# Side-chain replacements in a minibinder against CpoB

The target was the cell division coordinator CpoB from Sphaerotilaceae.

Target sequence: MVLAWRSLALVAALSWTGAAHAGLFDDDEARKAILDLRAKVVALEEANKKLASAQEVQDQLTALRRSMAELVNQNEALRAELAKLRGTNEQLARDFADTQRRLADQLQGFDARLKPLEPLKVALDGKEFQASPEERNQYEAAMGLLRRGEFDDAGAAYQGFLKRFPASGYSDTVRFWLGNAQYGQRQYREAVATFKAFLSGNPSHPRAAEAALALANCQIELKDLKAGRRSLEDVLKTYPGTEAAQAAKERLASLK

Starting binder sequence: MRFFRDFASFFRFLLRIFSRFSRNPSDSGTLSAIEQHFLMFKELYGKKKARKLAKLFLKKLKKFKNSPEGRELYRFFSRAL

Structure prediction before any mutation:
């Protein structure tokens, strides 16, 4: 019956070690439970570390989304600024093209204004000379008046020409036509003075014979037949073989 | 004084002077005026147009050949041919 005392001592020892006397068998289950809890704690620690890493990745993804949203907003702002700069550049390019066109038109208009001012080569009454376009235009305007028989206006135009352009290459020819315009106005005294001045300055002029005959005709119109006769004789002496000399000869023969 | 626009206008002007000549053919001033204005026309319009004008005046002068002044004008315009 040693086994009964030993069994009671074992039961007592188990009862003495606390309410865990079934705990000798409970000690194996308790040790198993401790090992299972340790394994669960290790697994929970590993799961908690993985969850912390996943949150760090999630935080990084959230930060990356914010950075991407900022970059998208900056990209949109930069594209809007580029569109604005393109619009400004296109307007500036149009304004520059318009300015260049206006400058080209101004330069062409300026050249067109300067070209009429260039000196002209003129060949008139056996002379060659340069004249301004203004001299030529005033000469041609006065000639146009004379051709229309506007002797008053032609005479005024020739006098204005000689006052403005006294040294012109046209001036000798203008004096000749002034005398003719004065004749047409019946200003015979003035025409005599004009033809005399022309002949004294231009004795060898191609129109000199005609001027000398016109001088004689002015004197005849003034009823100064003595002066007219002398002037007709002077045409014959000074300008022999001209048409004016032949007209002077016949005029002299008919003069009474 | 009437304006000349062309050959016909100058011709009409000379016809008016010639009408004055016809009324007083012994007026040396009128004769000289006809001759001088024709010479002016010749210098302004050239030799070819002056010949055409001279031919027209020679036709007008046929009935004045009996006077010295009419004969002078006839010879004058004949030289322009």
């Amino acid at each position: 019956m040693v086994l009964a005392w030993r069994s009671l001592a074992l039961v007592a020892a188990l009862s003495w070690t606390g309410a865990a006397h079934a705990g000798l068998f409970d000690d194996d289950e308790a040790r198993k439970a401790i090992l299972d809890l340790r394994a669960k704690v290790v697994a929970l620690e590993e799961a908690n570390k993985k969850l912390a890493s996943a949150q760090e990745v999630q935080d990084q993804l959230t930060a990356l989304r914010r950075s991407m949203a900022e970059l998208v907003n900056q990209n949109e702002a930069l594209r809007a600024e580029l569109a604005k700069l393109r619009g400004t550049n296109e307007q500036l390019a149009r304004d520059f093209a318009d300015t260049q066109r206006r400058l080209a038109d101004q330069l062409q208009g300026f050249d067109a204004r300067l070209k009429p001012l260039e000196p002209l080569k003129v060949a008139l009454d056996g002379k060659e000379f340069q004249a301004s376009p203004e001299e030529r235009n005033q000469y041609e305007a006065a000639m146009g008046l004379l051709r229309r028989g506007e002797f008053d206006d032609a005479g005024a135009a020739y006098q204005g020409f000689l006052k403005r352009f006294p040294a012109s290459g046209y001036s000798d020819t203008v004096r000749f036509w002034l005398g003719n315009a004065q004749y047409g106005q019946r200003q015979y005294r003035e025409a005599v003075a004009t033809f005399k001045a022309f002949l004294s300055g231009n004795p060898s002029h191609p129109r000199a014979a005609e001027a000398a005959l016109a001088l004689a005709n002015c004197q005849i119109e003034l009823k100064d037949l003595k002066a007219g006769r002398r002037s007709l004789e002077d045409v014959l002496k000074t300008y022999p073989g001209t048409e004016a000399a032949q007209a002077a000869k016949e005029r002299l023969a008919s003069l009474k | 004084m009437r304006f000349f626009r062309d050959f016909a206008s100058f011709f009409r002007f000379l016809l008016r002077i010639f009408s004055r000549f016809s009324r007083n053919p012994s007026d040396s001033g009128t004769l000289s005026a006809i001759e001088q204005h024709f010479l002016m026309f010749k210098e302004l319009y050239g030799k070819k147009k002056a010949r055409k004008l001279a031919k027209l005046f020679l036709k007008k002068l046929k009935k004045f050949k009996n006077s010295p002044e009419g004969r002078e004008l006839y010879r004058f315009f004949s030289r322009a041919l």

All structures were modeled, and the binding effects estimated from them have not been tested by experiment.

## A33S

Replacing binder A33 with serine left predicted binding essentially unchanged. Both side chains only grazed target Y183 and E221, so the added hydroxyl apparently found no useful partner. The starting design remained the parent sequence.

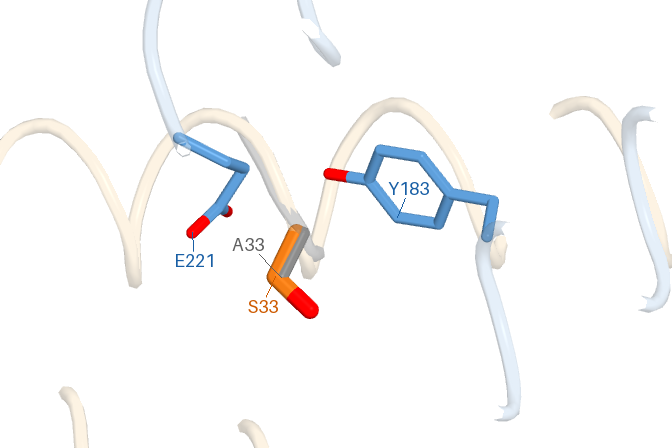
A33S near target Y183 and E221, with the old side chain in gray, the new one in orange and target residues in blue. Dashes in these pictures mark polar contacts in a single prediction; the text follows the consensus of the predictions, so the two can differ.

## L44Y

The L44Y variant was predicted to bind far more weakly and was dropped. Leucine had nestled against target L146, R147 and W177, whereas the tyrosine variant could not be placed reliably. This patch probably suited a compact hydrocarbon better than a longer ring with a polar tip.

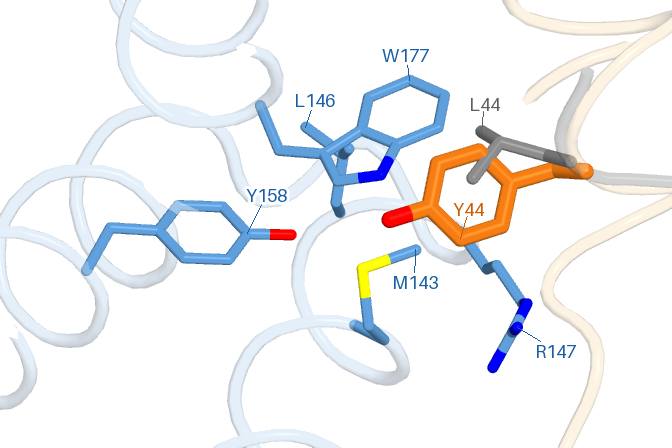
L44Y overlaid on the parent's pose, near target L146, R147 and W177.

## R5P+H37R+E72M

Predicted binding was much weaker with R5P+H37R+E72M, and the parent sequence stayed. Binder R5 had brushed target R148, H37 had rested against target F151 and Y183, and E72 had formed a salt bridge with target R251 and a hydrogen bond with S254.

The variant gave no dependable complex. Proline may have disturbed helix 1, arginine may have fitted the aromatic patch poorly, and methionine could not keep the charge pair, but these effects were not separated.

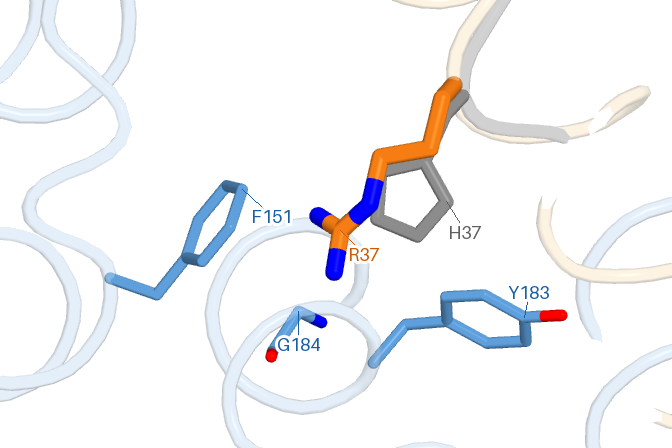
H37R overlaid on the parent's pose, beside target F151, Y183 and G184.

## S28N

With S28N, the binder was predicted to bind more tightly. Asparagine preserved the backbone hydrogen bond to target R251 and added packing against target L255, plausibly because it reached farther than serine. This variant became the parent sequence.

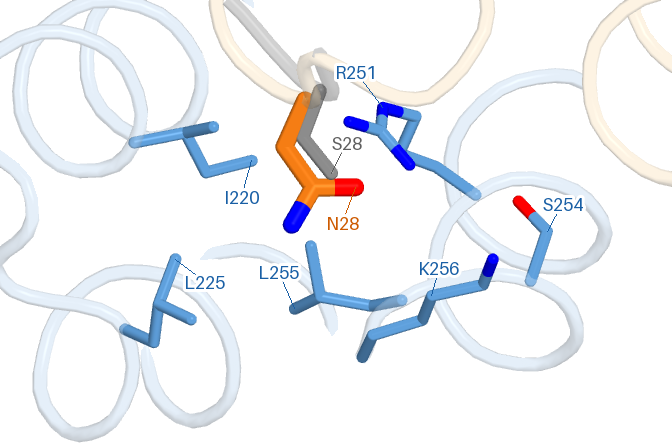
S28N among target residues including R251, L255 and K256.

## N28T+R79K

The pair N28T+R79K greatly weakened predicted binding and was discarded. No trustworthy pose remained to show the fate of N28's contacts with target R251 and L255, or of binder R79's packing on target Q246 and salt bridge with E250. Branched threonine might have lacked asparagine's reach, while lysine kept the charge but not arginine's broad hydrogen-bonding head. Either replacement could have been responsible.

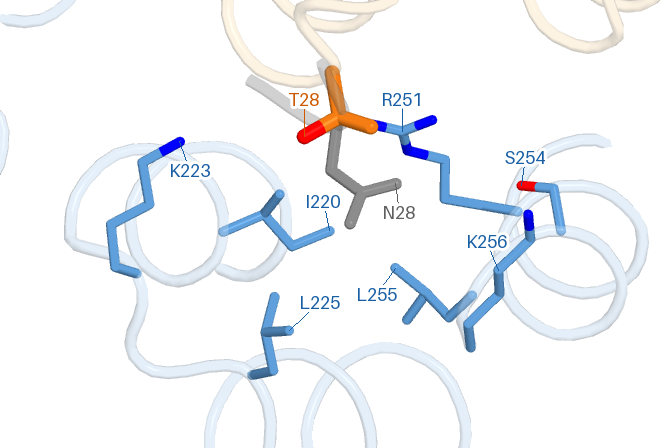
N28T with nearby target residues including R251, S254 and L255.

## L31F+A33S

Predicted binding was stronger for L31F+A33S, and both replacements were carried forward. Binder L31 had scarcely reached target R251, whereas phenylalanine packed against it. The backbone hydrogen bond at binder position 33 switched from target Y183 to E221. Elsewhere, binder E35 gained a hydrogen bond to target N217, and binder E72 lost its salt bridge with R251.

An aromatic ring offers arginine a broad surface, and A33S had been neutral earlier. L31F was therefore the likelier contributor, although it was never tried alone.

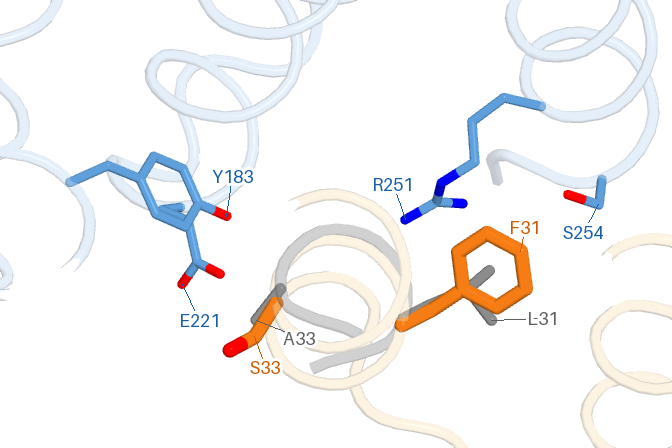
L31F+A33S with target Y183, E221, R251 and S254.

## E43Y

E43Y was predicted to bind more weakly and was not kept. Glutamate had packed against target W177 and E210 and formed a salt bridge with target R207. Tyrosine retained that packing, reached target F176 and removed the like-charge approach to E210, but the salt bridge disappeared and the binder shifted. The charge pair seemed to be worth more than the added aromatic contact.

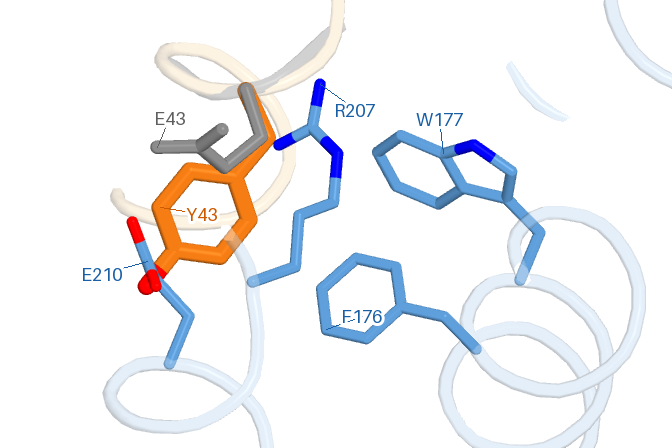
E43Y beside target F176, W177, R207 and E210, with the parent overlaid on the new pose.

## Q36Y

Replacing Q36 with tyrosine made predicted binding far weaker, so glutamine stayed. It had hydrogen-bonded to target N180 and N217 while lying against Y183 and A214. The variant's placement was uncertain; a bulky ring probably could neither fit that space nor reproduce the amide's paired donor and acceptor.

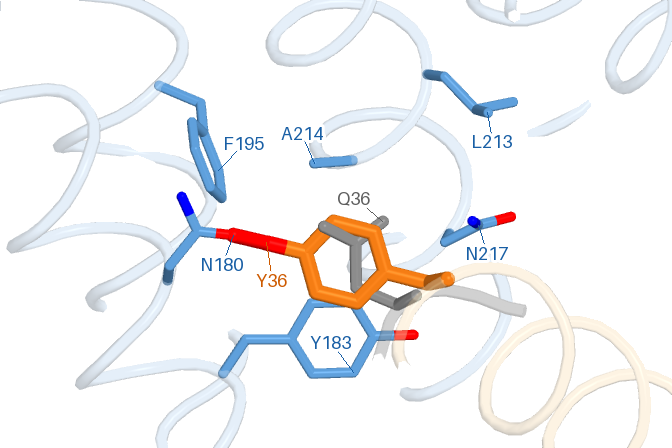
Q36Y among target residues including N180, Y183, A214 and N217.

## E35M

The E35M variant was predicted to bind more tightly and became the parent sequence. It traded glutamate's hydrogen bond to target N217 for packing against target L213, A247 and R251. A flexible, nonpolar side chain likely suited this partly hydrophobic surface better than a charge. Packing also spread, with binder F31, E72 and F76 meeting target S254, A253 and A247, respectively.

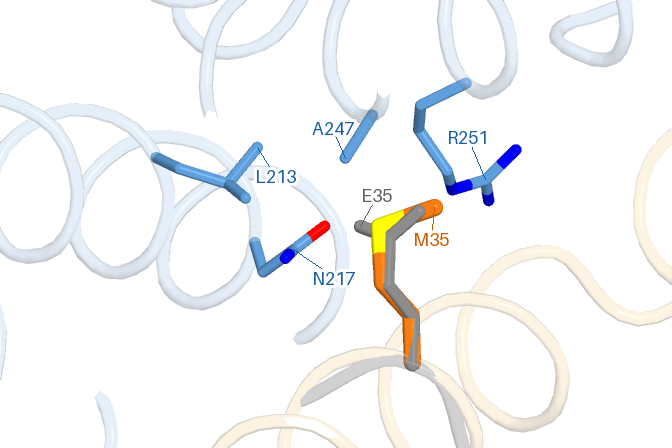
E35M with target L213, N217, A247 and R251.

## E69L

Predicted binding became much weaker with E69L, which was rejected. Glutamate had only skimmed target S254, and leucine made similarly faint contact with S254 and R251. Binder N28 gained packing on target R251, but binder F31 and M35 lost their packing on target S254 and A247, and binder S32 lost a hydrogen bond to target N217. The local contacts did not explain so large an effect, which may have arisen indirectly through helix 2.

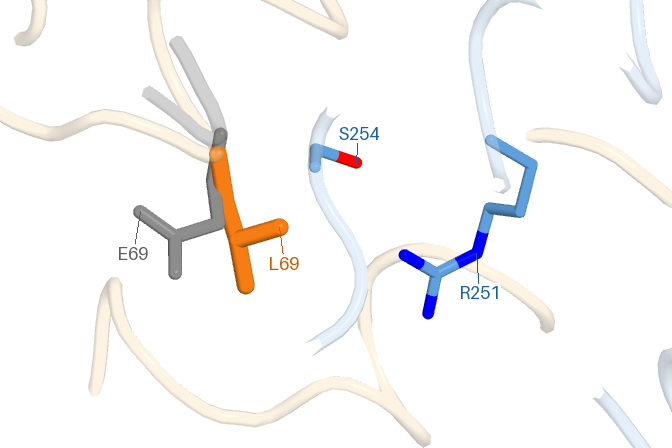
E69L near target R251 and S254.

## R2K+F13L+F76N

The R2K+F13L+F76N variant was predicted to bind far more weakly and was set aside. Binder R2 had sat near the like-charged target R148, while binder F13 and F76 had packed on target F151 and A247, respectively. No convincing arrangement emerged for the variant. Since lysine preserved the charge, losing the aromatic rings was a plausible cause, but no single replacement could be blamed.

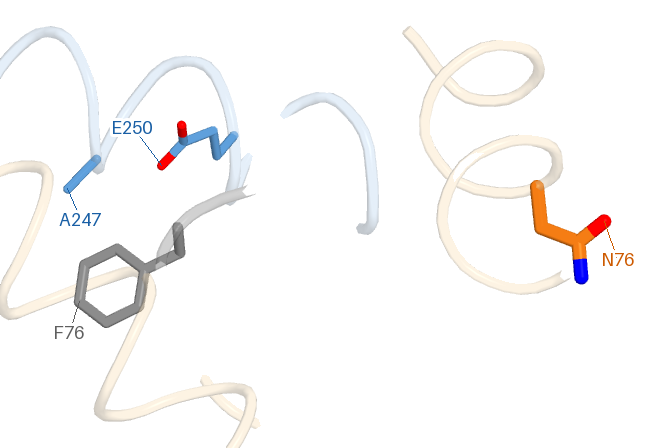
F76N overlaid on the parent's pose, near target A247 and E250.

## D6E

D6E made no appreciable difference to predicted binding, and the parent sequence was retained. Aspartate had leaned on target R148, whereas glutamate held no consistent target contact. Binder H37 also lost its packing on target F151. Neither loss appeared costly here.

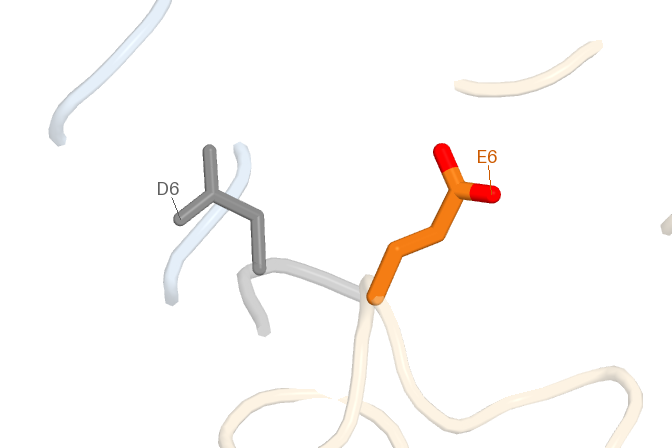
D6E with the parent overlaid on the new pose and no target residue close enough to draw.

## D6E+H37F

Together, D6E+H37F gave weaker predicted binding and were not adopted. Binder E6 only brushed target R148. Phenylalanine kept histidine's packing on target F151 and Y183 and added G184, but its neighbors rearranged. Binder S32 and S33 lost backbone hydrogen bonds to target Y183 and E221, respectively, S33 formed other hydrogen bonds to both, and binder M40 lost its packing on F151.

Because D6E alone had been neutral in this parent, H37F was the probable cause, perhaps because its larger, nonpolar ring unsettled nearby contacts.

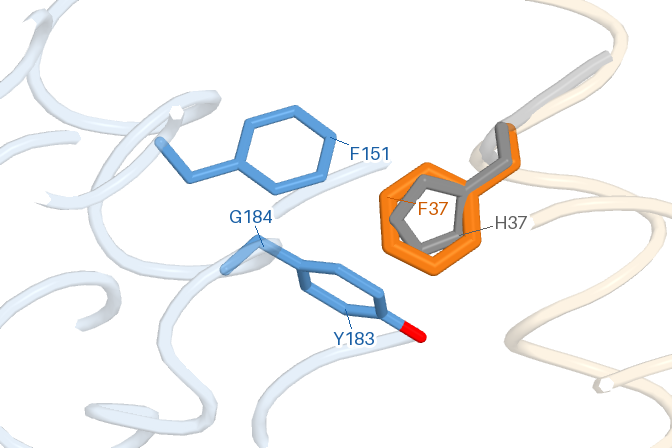
H37F beside target F151, Y183 and G184.

## D6E+I34L+Y45F

The combination D6E+I34L+Y45F was predicted to bind more tightly, and all three replacements entered the parent sequence. Binder E6 now packed on target R147 and R148 and formed a salt bridge with R148. Binder position 34 had no lasting target contact before or after. F45 kept tyrosine's packing on R147 but gave up the hydrogen bond to its backbone. Binder F10 and E72 gained packing on target R147 and E250, respectively, while binder M40 lost its packing on target F151.

D6E alone had made no such salt bridge, so the other replacements may have helped position helix 1. Their individual contributions remained unresolved.

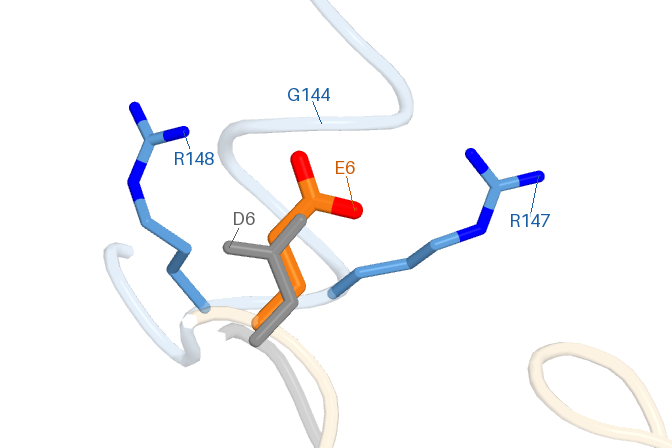
D6E near target G144, R147 and R148, with the parent overlaid on the new pose.

## F41I+K60Q

For F41I+K60Q, predicted binding was far weaker, and the parent sequence stood. Neither original residue had consistently touched the target, and afterward only Q60 grazed target L85. Binder S9 lost its hydrogen bond to the backbone of target R148, and binder E72 lost packing on target E250. Direct contacts explained little; one or both replacements may have altered how the binder's own helices fitted together.

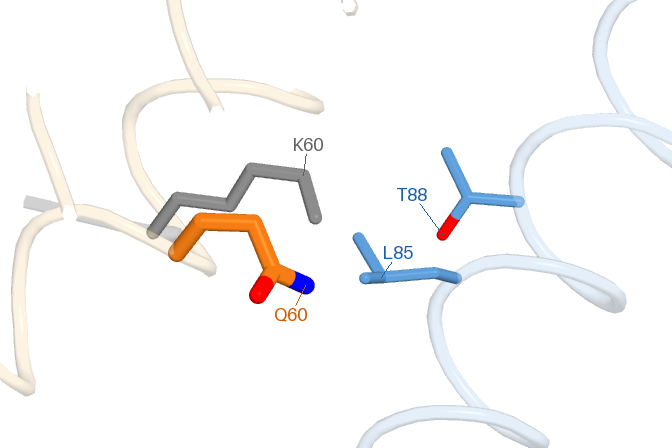
K60Q near target L85 and T88.

## The resulting design

The best design carried D6E+S28N+L31F+A33S+I34L+E35M+Y45F. It was predicted to bind far more tightly than the starting design, with a confidently modeled interface.

Final binder sequence: MRFFREFASFFRFLLRIFSRFSRNPSDNGTFSSLMQHFLMFKELFGKKKARKLAKLFLKKLKKFKNSPEGRELYRFFSRAL

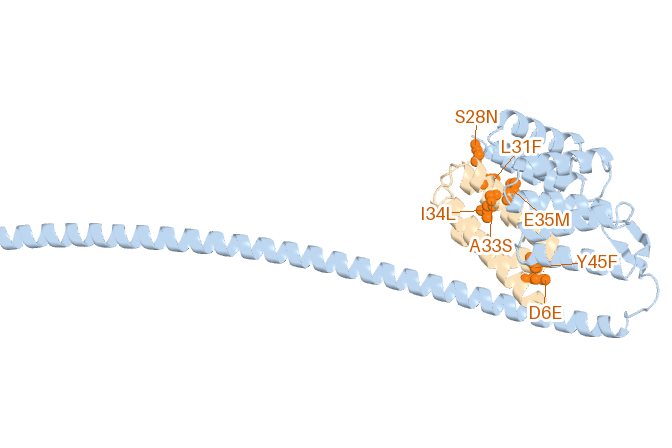
The whole final complex, with the target in pale blue, the binder in pale orange and side chains that differ from the start as orange spheres.

## What the predictions favored

Binder helix 2 carried most of the interface. The predictions favored an amide at 36 for target N180 and N217, an acid at 43 for target R207, and a compact hydrophobic residue at 44 for target L146, R147 and W177. Gains clustered around target R251, with binder asparagine at 28, methionine at 35 and probably phenylalanine at 31. Histidine appeared preferable at 37, against target Y183.

The flanking helices added support, though the evidence came largely from contacts and combined replacements. In helix 1, acidic E6 met target R148, and aromatic F10 and F13 covered target F151. In helix 4, F76 packed on target A247, basic R79 paired with target E250, and acidic E69 ended up paired with target K256.

The predictions argued against tyrosine at binder positions 36, 43 and 44, leucine at 69, and probably phenylalanine at 37. They also cautioned against treating binder residues with little target contact, such as F41 and K60, as free to change.